Scientist: The target is a transcriptional repressor from Bacteroidota, possibly just one domain of it: MTVKECCEIMERAGVKPTSIRILTYKAVSELHDTFSLGDLENLLEDVDKSSLFRALRTLSDHHLIHALEDGSGSVKYCVCHNHGACTEEEHHCHFFCEQCKKTYCLEDCVVPKANLPQGFEAHEVNYVIKGICSNCKKA

The starting design is a 94-residue minibinder: QSALERFLRRAMRRVRRRLRSRRATREERINGLLFLLIIEDIREIMRRAARDGGSSRRDRRRAIEEAIDQLERSLFSSKRVRRFFRRVRRALRQ

Predicted structure:
Amino acid sequence: MTVKECCEIMERAGVKPTSIRILTYKAVSELHDTFSLGDLENLLEDVDKSSLFRALRTLSDHHLIHALEDGSGSVKYCVCHNHGACTEEEHHCHFFCEQCKKTYCLEDCVVPKANLPQGFEAHEVNYVIKGICSNCKKA
Amino acid sequence: QSALERFLRRAMRRVRRRLRSRRATREERINGLLFLLIIEDIREIMRRAARDGGSSRRDRRRAIEEAIDQLERSLFSSKRVRRFFRRVRRALRQ
């Protein structure tokens, strides 16, 4: 993905394409799977952790990436393949493989809608399935 | 080798030298890394124009210039970015 493409996608999502945001989004868009802040720190060694964290938060707030809790004890992220077309009501269904520790984004997975108590407002739902992925079953 | 290719190689070396300096600030490091990405995108624009060649040298130069203009418009405008692209265009026209 080029710098131009990254900037265009960020602007469509309402993200001002500052230097740190371009660096961050381009780096994570080239990853295939979920990633942690630590993975990103290793990829962008010249950039401080707090700058990366703030950029990830901005990208997540604008649906260019999503944060997820997969039970591993750390926050993971994945890139939204719809390039910021996700809405607040979109489901975030993930599969955590207990063997290889990889987390998959299941974009076709239907997340059940929960009935909330009166006055409660949902902003995000993370639905995590844990088990053994097909690659690990073959091994 | 084109004047633009030589300019980009020199610019890349200057940026990499600055990134290795202990005196570089956080902002300088982030901006330096961004300029390395921009330089690589310009080199890809040049490679693509060469691949599409059934065109004259003038047509290739115009295609490169248009793509460089689009790249600059997509970026956050700053005095540093504008100055860099002016030098890119100057080198392209040589």
């Amino acid at each position: 993905m080029t710098v131009k493409e990254c900037c265009e996608i960020m602007e469509r999502a309402g993200v001002k394409p500052t230097s740190i945001r371009i660096l961050t989004y381009k780096a994570v868009s080239e990853l295939h799977d979920t990633f942690s802040l630590g993975d990103l720190e290793n990829l962008l060694e010249d950039v401080d952790k707090s700058s990366l964290f703030r950029a990830l938060r901005t990208l997540s707030d604008h649906h260019l990436i999503h944060a997820l809790e997969d039970g591993s004890g750390s926050v993971k992220y994945c890139v939204c393949h719809n390039h910021g077309a996700c809405t607040e009501e979109e489901h975030h269904c993930h599969f955590f493989c207990e063997q290889c520790k990889k987390t998959y984004c299941l974009e076709d997975c239907v997340v059940p809608k929960a009935n909330l108590p009166q006055g409660f407002e949902a902003h995000e739902v993370n639905y995590v399935i844990k088990g053994i992925c097909s690659n690990c079953k073959k091994a | 080798q084109s004047a633009l290719e030589r300019f980009l190689r020199r610019a890349m070396r200057r940026v990499r030298r600055r990134l290795r300096s202990r005196r570089a600030t956080r902002e300088e490091r982030i901006n330096g890394l961004l300029f390395l990405l921009i330089i690589e995108d310009i080199r890809e624009i040049m490679r693509r124009a060469a691949r599409d060649g059934g065109s004259s040298r003038r047509d290739r130069r115009r295609a490169i210039e248009e793509a460089i203009d689009q790249l600059e418009r997509s970026l956050f405008s700053s005095k540093r970015v504008r100055r860099f692209f002016r030098r890119v265009r100057r080198a392209l026209r040589q």

Where do they meet?

Colleague: The binder's second helix lies across target residues V3, S19, I20, I22, L23 and K26, and reaches a loop carrying D46, V47 and D48. Its third helix and the following loop sit by the target's K4, K16 and P17. All structures and effects on binding here come from computation, not experiment. Each trial is compared with the best design so far, the reference.

Scientist: The first trial is R to W at position 26. The binder's R26 forms a salt bridge with the target's D48, though it also sits near the like-charged R54. Does the swap weaken the predicted hold?

Colleague: Yes, greatly, and the model finds no convincing way to place the binder. Tryptophan is bulky and uncharged, so it probably makes a poor partner for D48.

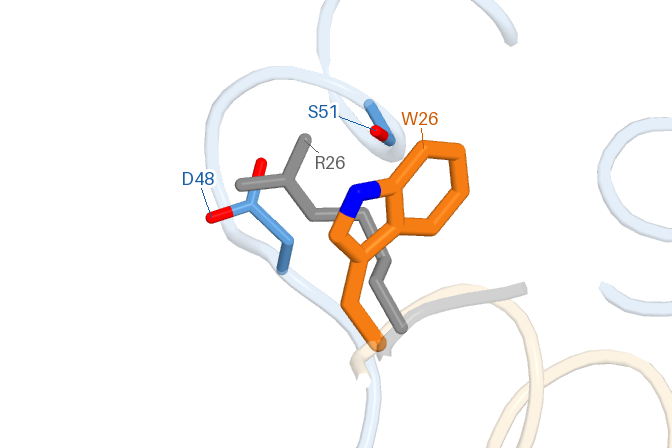
R to W at position 26 beside D48 and S51, with the old side chain gray, the new one orange and target residues blue. Each close-up shows one of several predicted models, with close polar atoms joined by dashes; the discussion ignores those that don't recur across predictions.

Scientist: Take L to M at position 37, where leucine rests against the target's V3, L23 and K26. Is that variant predicted to bind less well than the reference?

Colleague: Yes, less well. Methionine keeps L23 and K26 but loses V3. Branched leucine seems to span this patch better.

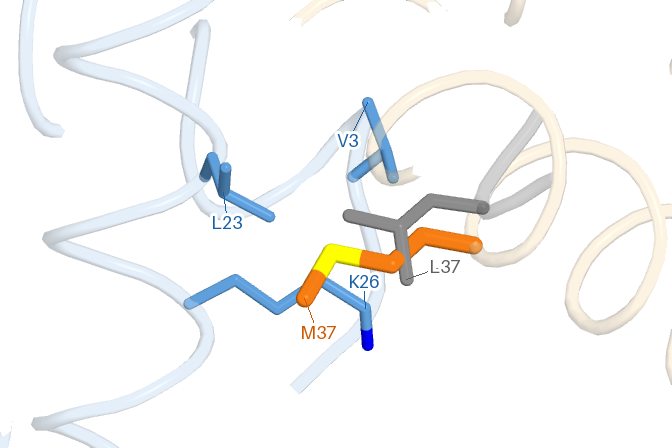
L to M at position 37, with the target's V3, L23 and K26.

Scientist: The binder's loop residue L75 only grazes the target's V3, C7 and I22. Is predicted binding worse or better with L to R at position 75?

Colleague: Worse. The binder shifts, leaving R75 against the target's I20 with a backbone hydrogen bond to D48. The binder's D41 no longer packs against V3, nor its S74 against K4. The original, largely nonpolar spot probably disfavors a charge.

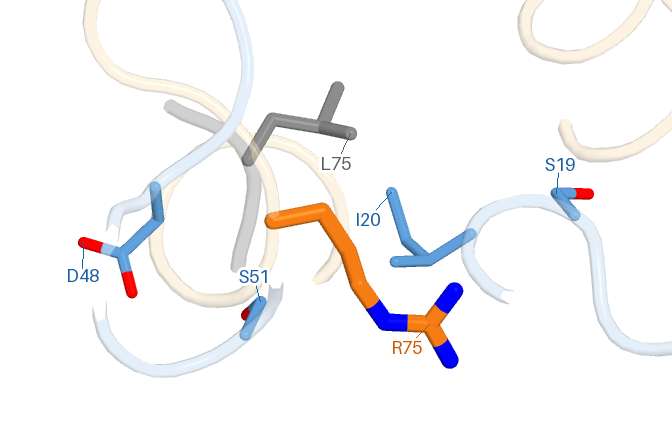
L to R at position 75, the old binder laid onto the new pose, with the target's S19, I20, D48 and S51.

Scientist: Now I to S at position 30, L to V at 33 and D to Y at 41. I30 nestles against the target's S19, I20, L23 and V47, L33 touches L23, and D41 meets T2 and hydrogen-bonds to V3's backbone. Do these loosen the modelled grip?

Colleague: Yes, severely, with no reliable pose. Smaller side chains may leave gaps, and tyrosine may crowd V3, but the effects can't be separated.

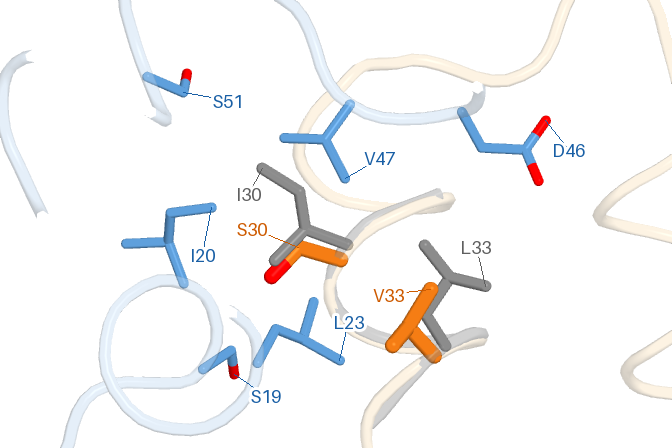
I to S at position 30 and L to V at 33, laid onto the reference pose, with the target's S19, I20, L23 and V47.

Scientist: Another trial combines R to E at position 26, L to E at 34 and F to S at 76. R26 pairs with the target's D48, L34 lies against S19 and I22, and F76 against K16 and P17. Is this variant expected to bind less well?

Colleague: Yes, far less well, and its placement is uncertain. E26 would face a like charge, and E34 would bring charge to a nonpolar contact. Either could hurt, as could losing the ring at 76.

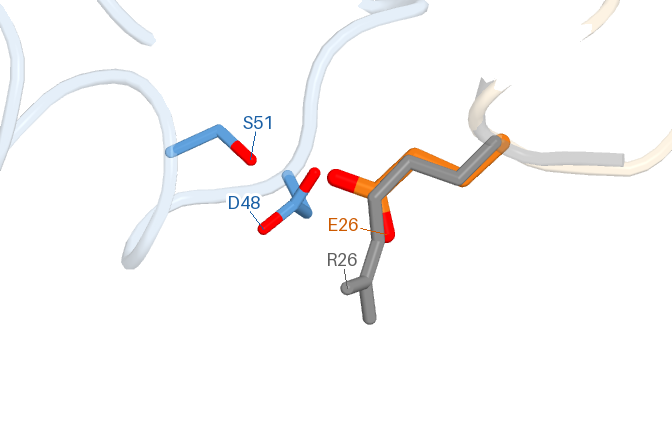
R to E at position 26, laid onto the reference pose, with the target's D48 and S51.

Scientist: The binder's R29 only brushes the target's D46. Is computed binding worse or better with R to M at position 29?

Colleague: Much worse, with no trustworthy pose. So faint a contact doesn't explain that, though positive charge near the acidic loop may matter.

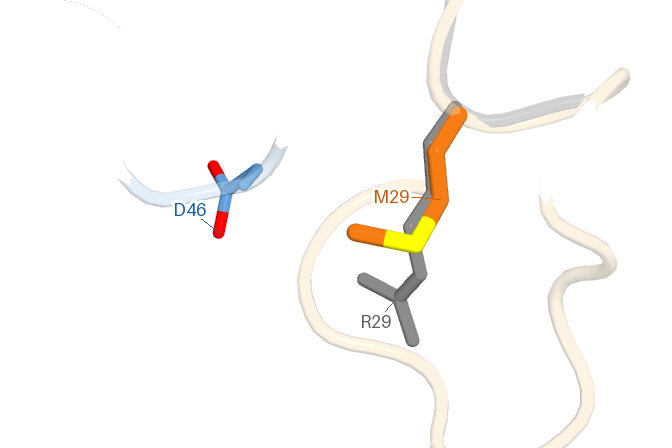
R to M at position 29, with the target's D46.

Scientist: What about L to K at position 33, where leucine touches the target's L23? Does that reduce the predicted hold?

Colleague: No, the hold becomes firmer, and this variant becomes the reference. K33 keeps L23, adds V47 and hydrogen-bonds to the backbone of the target's E45. Lysine's carbon stem can apparently do leucine's job while its amine reaches the loop.

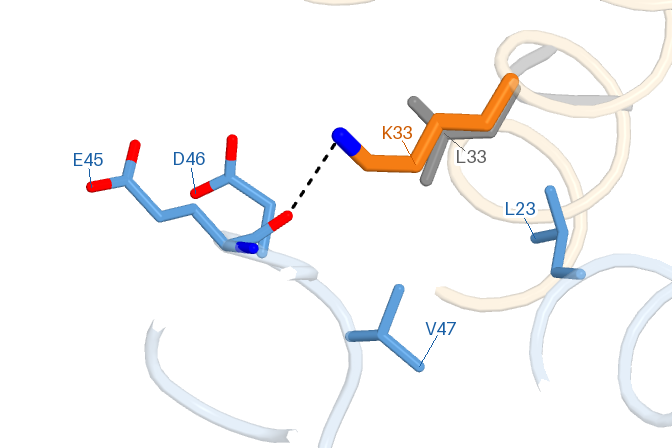
L to K at position 33, with the target's L23, E45, D46 and V47.

Scientist: Consider D to Q at position 41. The aspartate sits against the target's T2 and V3 and hydrogen-bonds to V3's backbone. Is this variant predicted to bind less well than the new reference?

Colleague: Yes, far less well. Q41 keeps both interactions with V3 but loses T2, while the binder's K33 gives up E45 and V47 for contact with D46. V3 lies at the start of a helix, where exposed backbone NH groups often favor a short, negative side chain. That may be aspartate's advantage.

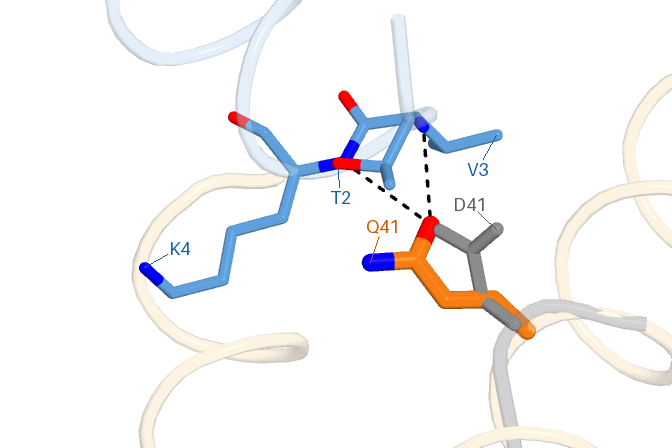
D to Q at position 41, with the target's T2, V3 and K4.

Scientist: Now N to D at position 31, L to M at 75 and F to D at 76. N31 hydrogen-bonds to the target's S19, L75 skims V3, C7 and I22, and F76 hardly reaches P17 in this reference. Is modelled binding worse or better?

Colleague: Better, so all three join K33 in the reference. D31 keeps the bond to S19, and M75 settles against I22. D76 rests on P17 and T18 and makes a backbone-to-backbone hydrogen bond with P17. Elsewhere, the binder's L71 gains V3, and K33 trades E45 and V47 for a salt bridge with D46. A closer-fitting binder loop is a plausible reason, but no single swap can take the credit.

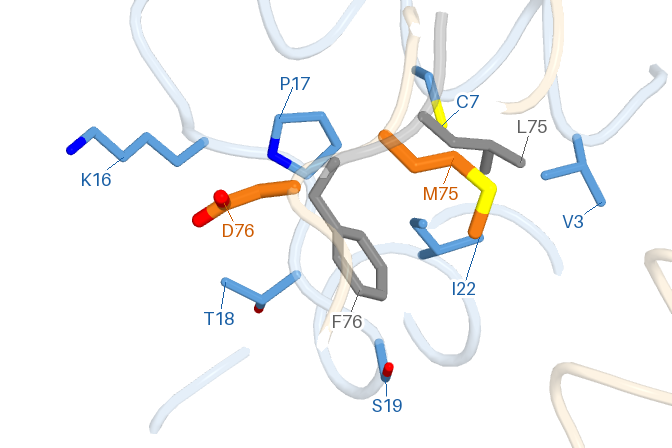
F to D at position 76 and L to M at 75, with the target's P17, T18 and I22 among nearby residues.

Scientist: The binder's D59, in the third helix, has no lasting contact with the target. Does D to A at position 59 weaken the predicted hold?

Colleague: No, it is essentially unaffected, and the reference stays. Alanine makes no consistent contact either, which probably explains it.

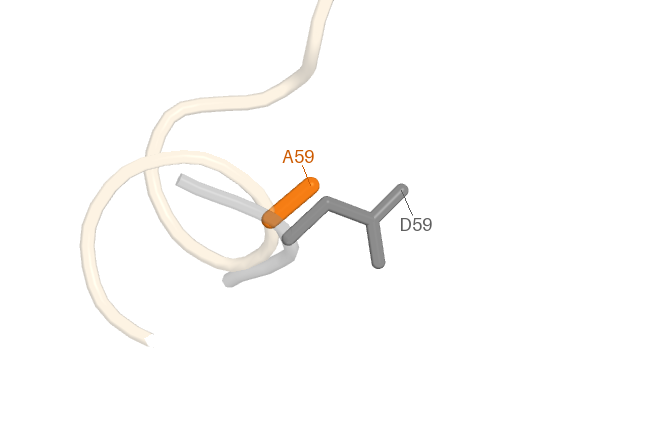
D to A at position 59, with no target residue close enough to draw.

Scientist: Take L to I at position 19, M to V at 75 and A to T at 91. The binder's L19 grazes the target's D46, M75 leans on I22, and A91 has no stable contact. Is this variant expected to bind less well?

Colleague: Yes, far less well, and no dependable pose emerges. Valine may be too short to reach I22, or the other swaps may disturb the binder's helices. The trial can't tell these apart.

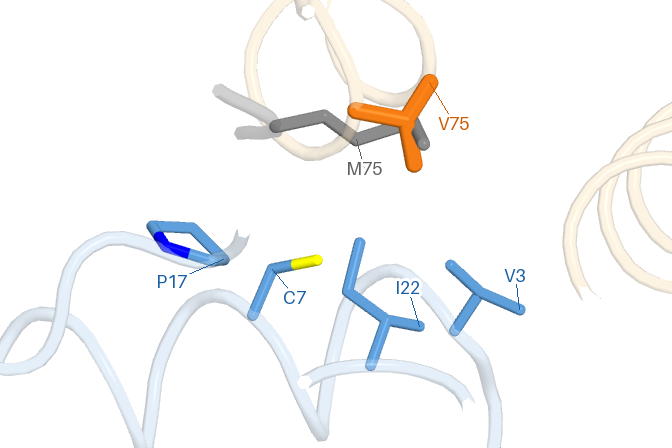
M to V at position 75, laid onto the reference pose, with the target's V3, C7, P17 and I22.

Scientist: What about S to G at position 55, R to P at 58 and R to G at 60? None of these binder residues steadily touches the target. Is predicted binding worse or better?

Colleague: Neither, so the swaps are left behind. The new residues also stay clear of the target. Glycine and proline can disrupt helices, but seem tolerated around the start of the third one.

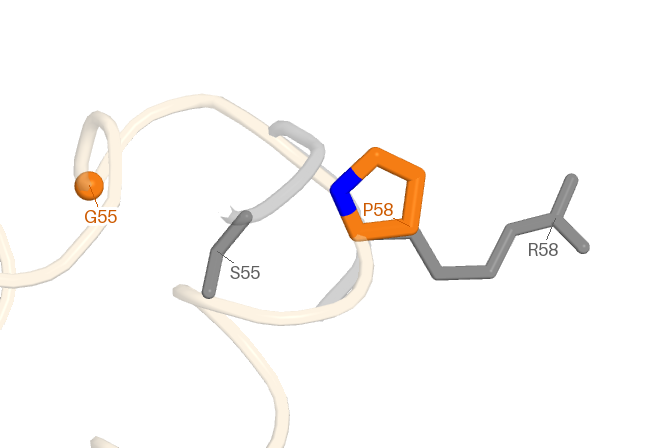
S to G at position 55 and R to P at 58, the old binder laid onto the new pose, with no target residue close enough to draw.

Scientist: The binder's Q70 just brushes the target's K4. Does Q to E at position 70 reduce the computed hold?

Colleague: No, it stays about the same, and the reference keeps Q70. E70 forms a salt bridge with K4, and the binder's K33 regains V47. Perhaps the charge pair gains little over interacting with water.

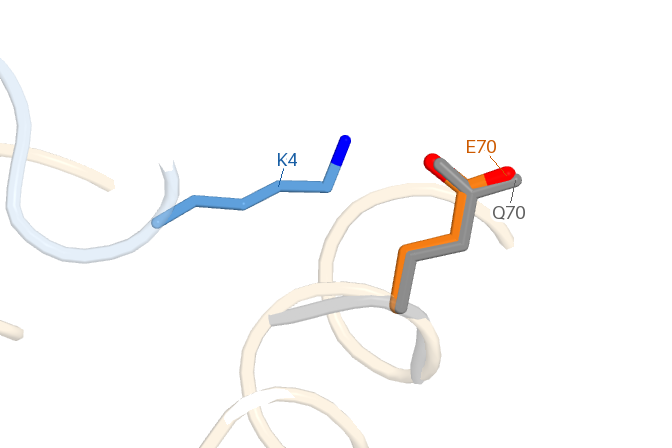
Q to E at position 70, with the target's K4.

Scientist: Take R to K at position 26. In this reference, arginine lies against the target's D48 and near R54. Is the variant predicted to bind less well?

Colleague: No, about as well, so R26 stays. K26 still touches D48 and is no longer close to R54, while the binder's R29 rests on D46. Given the tryptophan result, a flexible, positive side chain seems to be what counts.

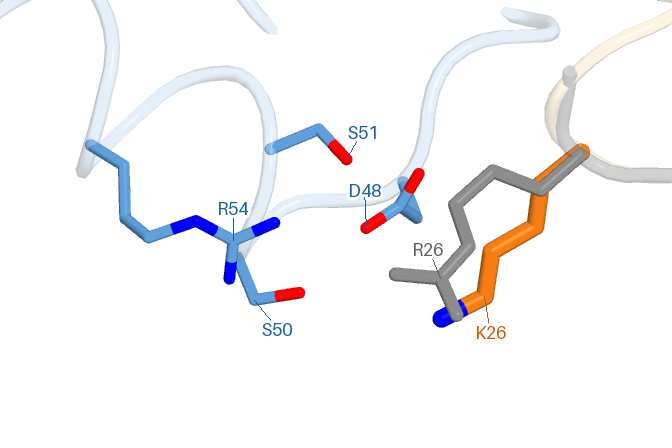
R to K at position 26, with the target's D48, S50, S51 and R54.

Scientist: Now R to G at position 57, Q to E at 70 and R to M at 80. Q70 grazes the target's K4, and neither arginine has a lasting contact. Is modelled binding worse or better?

Colleague: Neither, and the reference stands. E70 again pairs with K4, the binder's R29 touches D46, and G57 and M80 make no steady contact. As before, the added salt bridge seems to offer little.

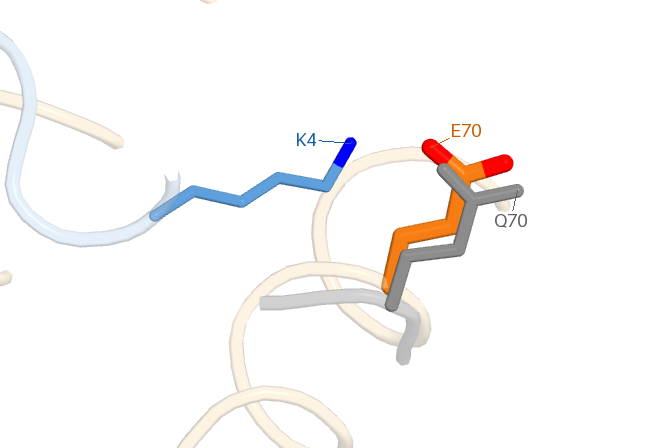
Q to E at position 70, shown with the target's K4.

Scientist: Consider I to V at position 30, L to R at 34 and I to V at 38. I30 contacts the target's S19, I20, L23 and V47, L34 meets S19 and I22, and I38 has no consistent contact. Do these loosen the predicted grip?

Colleague: Yes, drastically, leaving no credible pose. Valine could underfill the site at 30, and arginine would put charge beside I22, though neither swap is isolated.

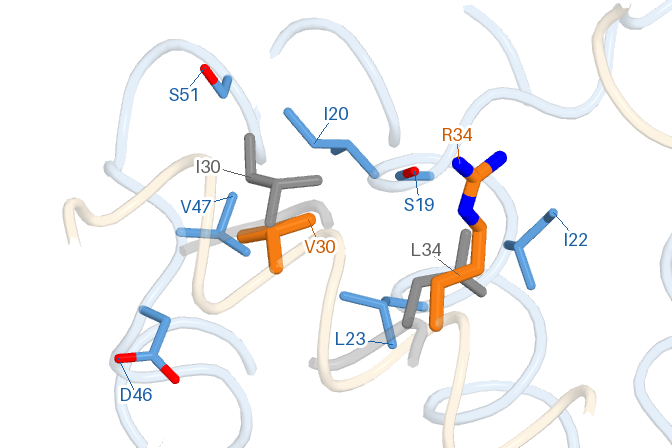
I to V at position 30 and L to R at 34, laid onto the reference pose, with the target's S19, I20, I22, L23 and V47.

Scientist: Which design comes out best overall?

Colleague: The one carrying D31, K33, M75 and D76. It has a confidently modelled interface and is predicted to bind far better than the start: QSALERFLRRAMRRVRRRLRSRRATREERIDGKLFLLIIEDIREIMRRAARDGGSSRRDRRRAIEEAIDQLERSMDSSKRVRRFFRRVRRALRQ

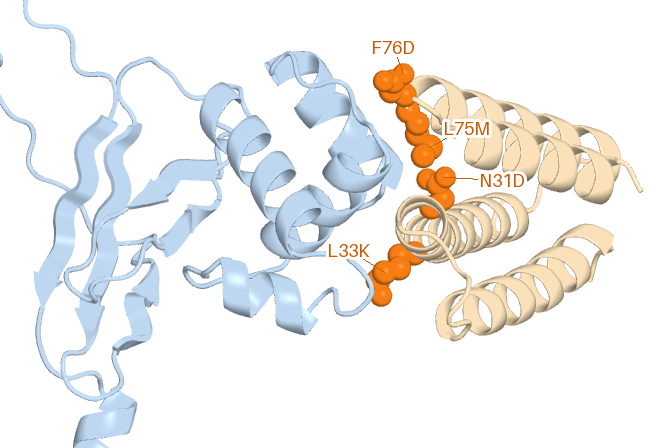
The whole final complex, target pale blue and binder pale orange, with side chains that differ from the start as orange spheres.

Scientist: So what does this target want from a binder?

Colleague: The predictions favor a nonpolar center, with the binder's I30, L34 and L37 covering the target's I20, I22, L23 and V3. Leucine beats methionine at 37. Designs that shrink 30 or put charge at 34 fare badly, though always with other swaps present.

Facing the target's acidic loop, they favor positive side chains: arginine or lysine at 26 by D48, and R29 and K33, both salt-bridged to D46 in the final model. At the other end, they favor the short, acidic D41 against T2 and V3. D31 by S19, M75 on I22 and D76 along P17 and T18 are supported as a set, with the binder's L71 resting on V3 and K4.

The predictions argue against tryptophan at 26, methionine at 29, glutamine at 41 and arginine at 75. A salt bridge to K4, or the swaps at binder positions 55 to 60, bring no predicted gain.